Nanobody variants against an archaeal bis(5'-nucleosyl)-tetraphosphatase

The target was bis(5'-nucleosyl)-tetraphosphatase [asymmetrical] from Archaea.

Target sequence: MGREISAAAVVYYEKQFLLLKYELGHWEFVKGHVEEGESPKDTVMRELREETGITEAKLMDGFKETYDYFFKKEGETIYKKVYCFLIRSETEKVELSFEHVDYRWLPFEKAIEKATYKNAKTILRKAKKFLELKTK

Starting nanobody (numbered sequentially, not by an antibody scheme): QVQLVESGGGLVQAGGSLRLSCAASGFTSSISRMGWYRQAPGKQRELVAAISKVGRTRYADFVEGRFTISRGNAKNTVYLQMNSLSVEDTAVYYCATLVYYPKDDKSVYWGQGTQVTVSS

All structures and outcomes reported here were predicted by computation, and none was measured in an experiment.

In step 1, Arg33Ala in CDR1 left predicted binding unchanged. The arginine had rested against target Phe98 and hydrogen-bonded to its backbone, whereas alanine kept only the packing. That bond appeared to matter little in this setting, and the starting design remained the reference, the best design so far.

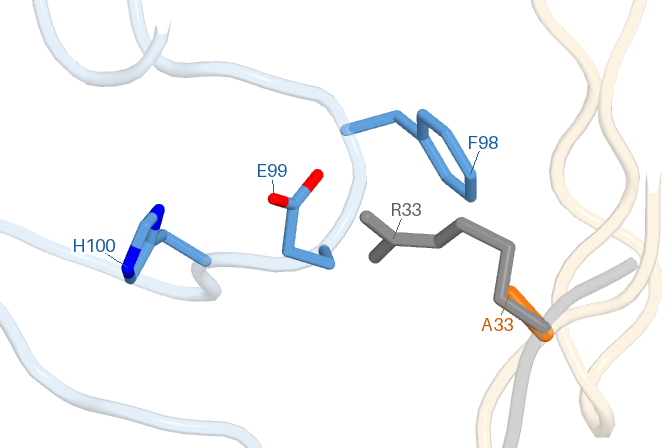
Arg33Ala near target Phe98, Glu99 and His100, with the old side chain in gray, the new one in orange and target residues in blue. Only one of the repeated predictions is pictured each time, with dashes for its possible hydrogen bonds; a bond that most other predictions lack is treated as absent in the text.

Step 2, Pro102Arg+Lys103Pro in CDR3, increased predicted affinity and became the reference. Both original residues had only grazed the target. Arg102 lay against target Tyr69 and Phe71 and hydrogen-bonded to the Phe70 backbone, while the backbone of Pro103 bonded to target His26. Elsewhere, binder Asp104 gained a backbone bond to target Lys31, and binder Tyr100 lost contact with target Glu23 and Glu99. Proline may have helped shape the loop, but this step did not separate the two changes.

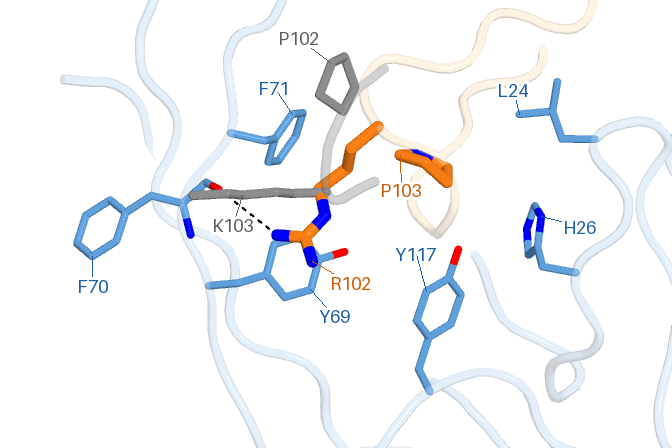
Pro102Arg+Lys103Pro, with the old binder laid onto the new pose, near target His26, Tyr69, Phe70 and Phe71.

With Arg58Tyr in CDR2, step 3 scored below the reference and was set aside. Arginine had hydrogen-bonded to the backbone of target Ser97 and His100, while tyrosine merely brushed target Leu96. A flexible side chain with several hydrogen-bond donors probably suited this loop better than a rigid ring.

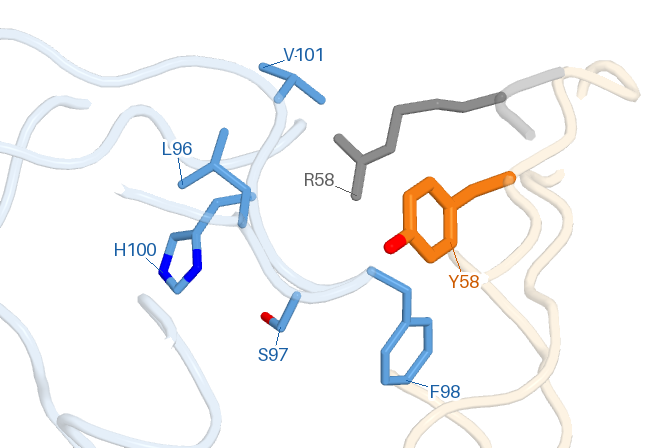
Arg58Tyr beside target Leu96, Ser97, Phe98 and His100.

Step 4 combined Ala96Met+Tyr100Thr in CDR3 and underperformed in silico, so neither change was kept. Methionine touched target Phe98, as alanine had. Tyrosine had spanned target Tyr22 and Leu24, but threonine reached only Leu24. Nearby, binder Arg102 came away from target Tyr69 and Phe71, and binder Pro103 traded its bond to target His26 for new packing. Loss of the ring was a plausible cause, although the bulkier methionine could also have contributed.

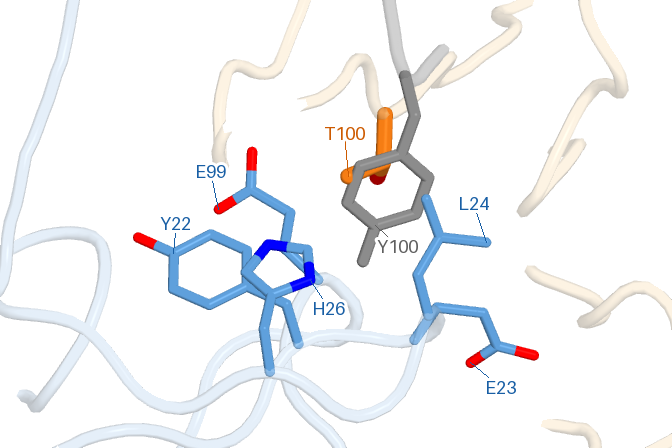
Tyr100Thr with target Tyr22, Glu23, Leu24 and His26.

Lys106Leu in CDR3, step 5, ranked about level with the reference and was not retained. Leucine preserved the packing against target Tyr22 and Glu99, but gave up salt bridges to target Glu51 and Glu99 and a hydrogen bond to the target Lys31 backbone. Those polar contacts seemed to bring little net benefit, perhaps because a charged group must shed water to form them.

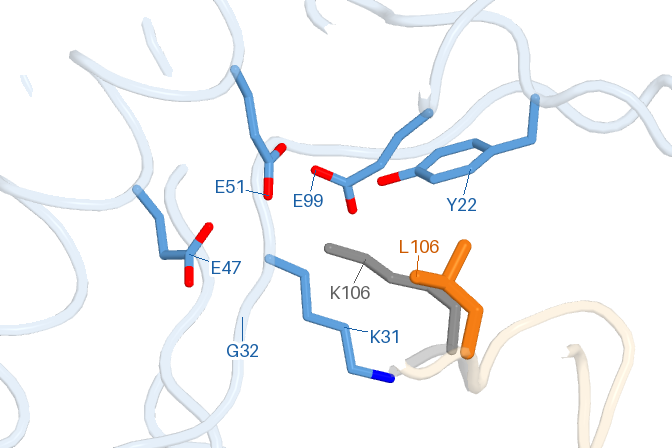
Lys106Leu among target Tyr22, Lys31, Glu51 and Glu99.

In step 6, Asp104Gln in CDR3 improved predicted binding and was carried forward. Aspartate had placed its negative charge close to that of target Glu28. Glutamine hydrogen-bonded to target Glu28 and Asn119, while keeping the backbone bond to target Lys31 and the contact with target Tyr117. The neutral amide probably turned a repulsion into a favorable pairing, outweighing some lost contacts with target Phe71 and Glu74.

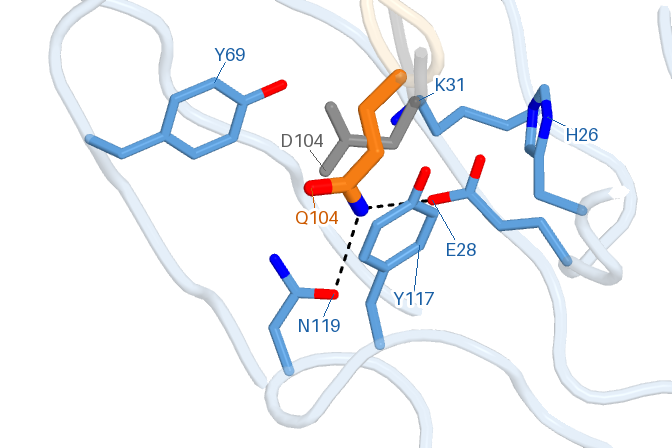
Asp104Gln with target Glu28, Lys31, Tyr117 and Asn119.

Step 7 introduced Lys53Arg+Lys106His, in CDR2 and CDR3 respectively, and ranked higher, making it the new reference. Either residue at binder position 53 only skimmed target Glu23. His106 stayed against target Tyr22 but lacked the lysine's salt bridge to target Glu99 and its backbone bond to target His33. The contacts did not explain the gain, and neither change could be credited alone.

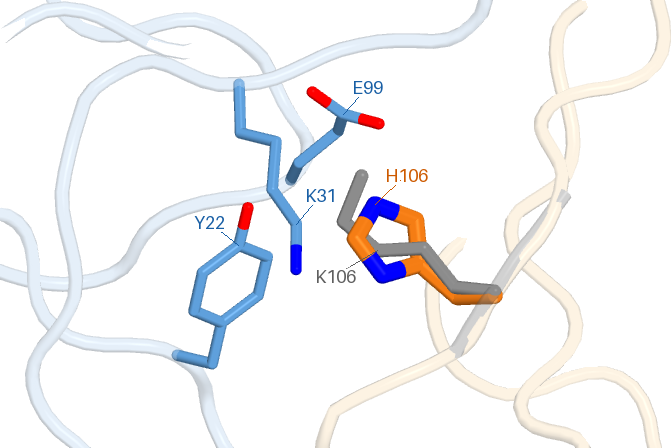
Lys106His beside target Tyr22, Lys31 and Glu99.

Arg33Tyr, in step 8, sharply decreased predicted affinity and was discarded. In this reference, binder Arg33 formed a salt bridge with target Glu23 as well as its bond to the target Phe98 backbone. Tyrosine still touched both residues but made neither polar interaction, and binder Arg56 paired with Glu23 instead. Since alanine had been tolerated earlier, either the arginine had become more important in the newer pose or the broad ring fitted poorly.

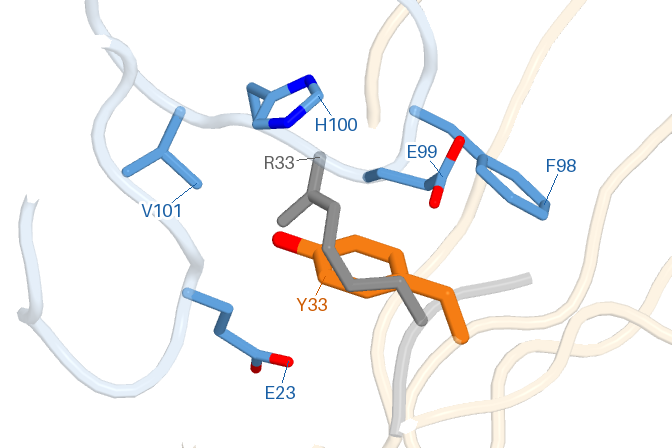
Arg33Tyr near target Glu23, Phe98 and Glu99.

Step 9, Arg102Pro, restored the starting residue and outperformed the reference in silico, replacing it. Arginine had leaned on target Tyr69 and Phe71, whereas proline made only glancing contact with target Phe71 and Lys72. Binder Val2 and Thr28 gained contacts with target Glu74, and binder Leu98 reached target Tyr22, although some other packing was lost. Consecutive prolines may have stiffened CDR3 in a suitable shape. The result also suggested that Lys103Pro had been the useful part of step 2, though the background had since changed.

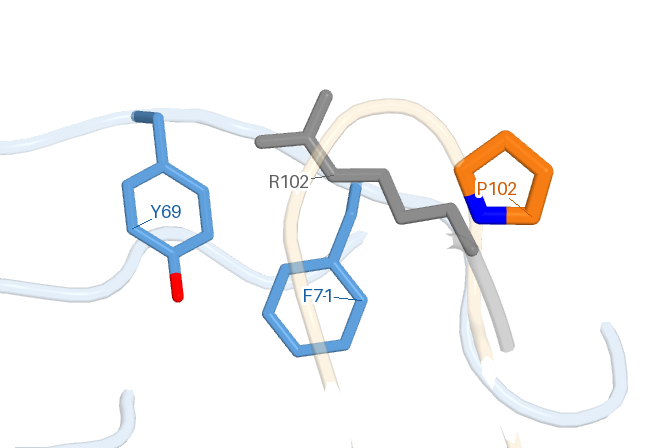
Arg102Pro with target Tyr69 and Phe71.

After Asp105His in CDR3, step 10, predicted binding was essentially unchanged, and aspartate stayed. Both side chains lay against target Tyr69 and Phe71 and hydrogen-bonded to Tyr69. Histidine removed a like-charge approach to target Glu4 but also the salt bridge to target Lys80, and these effects may have cancelled.

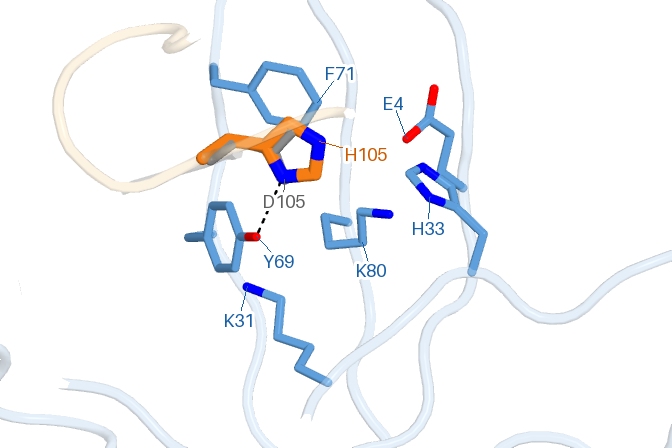
Asp105His among target Glu4, Tyr69, Phe71 and Lys80.

Step 11, Leu98Asp+Tyr100Asn in CDR3, scored far below the reference and was dropped. Binder position 98 lost target Tyr22 while remaining against target Phe98 and Glu99. Binder position 100 lost target His26 and kept only target Leu24. Placing a carboxylate beside a phenyl ring and a glutamate was probably costly, as was removing the tyrosine ring, but their shares could not be separated.

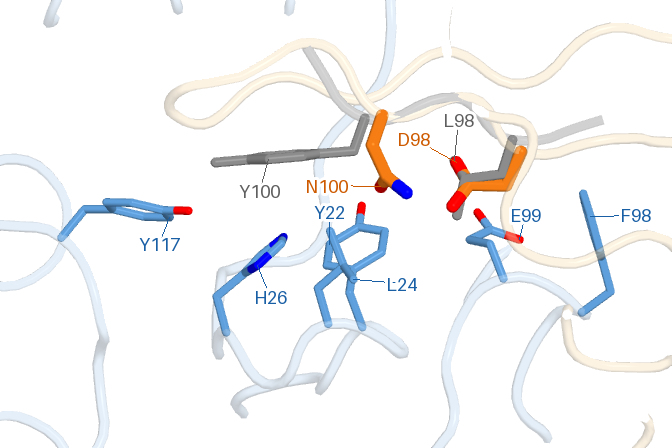
Leu98Asp+Tyr100Asn with target Tyr22, Leu24, His26, Phe98 and Glu99.

In step 12, Leu98Ala scored on a par with the reference, which was left as it was. Alanine still met target Phe98 but no longer reached target Tyr22 or Glu99. The bulk of leucine thus seemed dispensable, which pointed to the added charge, the loss of binder Tyr100, or both as the cause of the preceding result.

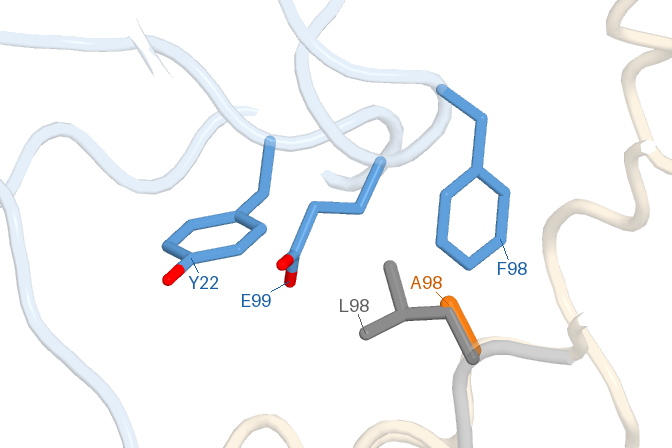
Leu98Ala beside target Tyr22, Phe98 and Glu99.

Tyr100Gly reduced predicted binding in step 13 and was not adopted. The tyrosine had covered target Leu24 and His26, while glycine made no lasting contact with the target. This single change supported a role for the ring, consistent with steps 4 and 11, although glycine may also have loosened the loop.

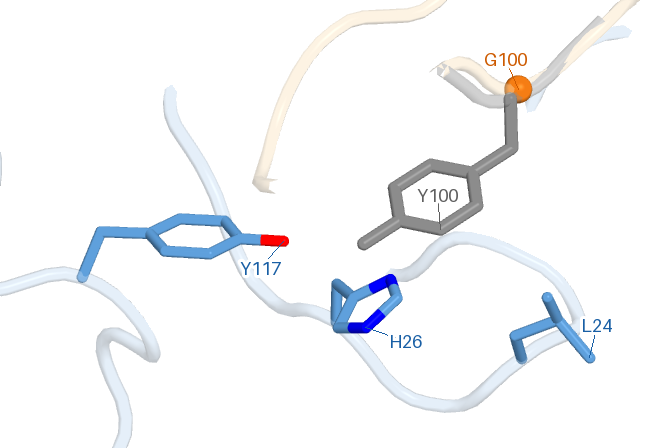
Tyr100Gly near target Leu24, His26 and Tyr117.

Step 14 paired Arg33Leu+Asp105Val and ranked much lower, leaving the reference in place. Leucine touched target Phe98 and Glu99 but lost the salt bridge to target Glu23 and the bond to the Phe98 backbone. Valine stayed against target Tyr69 and Phe71 without the hydrogen bond to Tyr69 or the salt bridge to target Lys80. Hydrophobic contact apparently could not replace these polar interactions at both sites together, though neither change was tested alone.

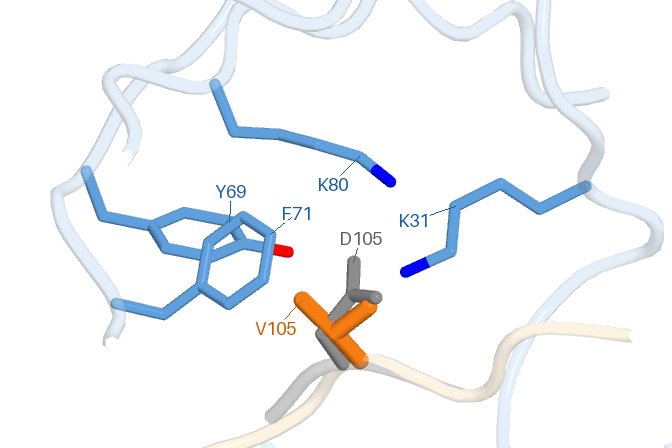
Asp105Val with target Lys31, Tyr69, Phe71 and Lys80.

In step 15, Gln104Asp caused a large decrease in predicted affinity, and glutamine was kept. Aspartate retained contact with target Tyr117 but lost the packing against target Tyr69 and the hydrogen bond to target Asn119. Together with step 6, this indicated a preference for the amide over the acid in two backgrounds, possibly in part because of the charge on nearby target Glu28.

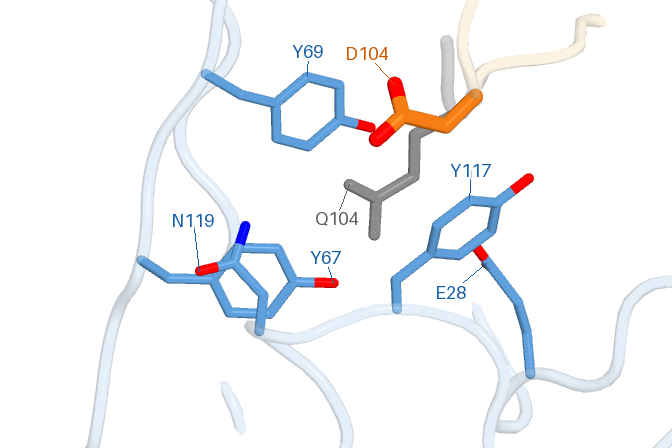
Gln104Asp among target Glu28, Tyr69, Tyr117 and Asn119.

The best design overall was the reference established in step 9. It carried Lys53Arg+Lys103Pro+Asp104Gln+Lys106His and far outperformed the starting nanobody in silico.

Final sequence: QVQLVESGGGLVQAGGSLRLSCAASGFTSSISRMGWYRQAPGKQRELVAAISRVGRTRYADFVEGRFTISRGNAKNTVYLQMNSLSVEDTAVYYCATLVYYPPQDHSVYWGQGTQVTVSS

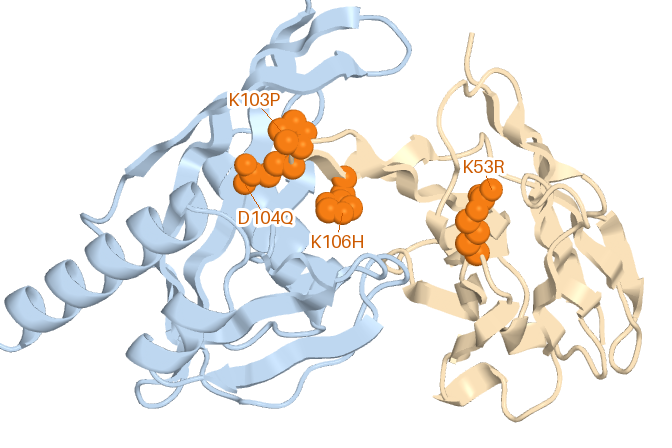
The whole final complex, with the target in pale blue, the binder in pale orange and side chains that differ from the start as orange spheres.

Taken together, the predictions favored a binder whose CDR3 covered the target's aromatic residues with well-matched polar groups. The clearest preference was for neutral glutamine at binder position 104, against target Tyr69, Tyr117 and Asn119. Tyrosine was favored at binder position 100, over target Leu24 and His26, and proline at position 102. Binder Pro103, His106 and Arg53 belonged to the best design, but each entered as part of a pair.

Around the target loop containing Phe98, the predictions favored arginines at binder positions 33 and 58. Both donated hydrogen bonds to the target backbone, and Arg33 also paired with target Glu23, although alanine was tolerated there in the starting design. Binder Tyr37, Leu47, Ala50, Ala96, Leu98 and Val108 surrounded target Phe98, while binder Thr28, Ser29 and Tyr101 hydrogen-bonded to target Glu74; most of these positions were not varied.

The binder tolerated alanine at position 98, histidine at 105 and leucine at 106, so not every modelled contact or salt bridge was needed. The predictions argued against aspartate at 104, tyrosine at 33 or 58, and removal of the ring at 100. On the weaker evidence of paired changes, they also disfavored an acid at 98 and purely hydrophobic side chains at 33 and 105 together.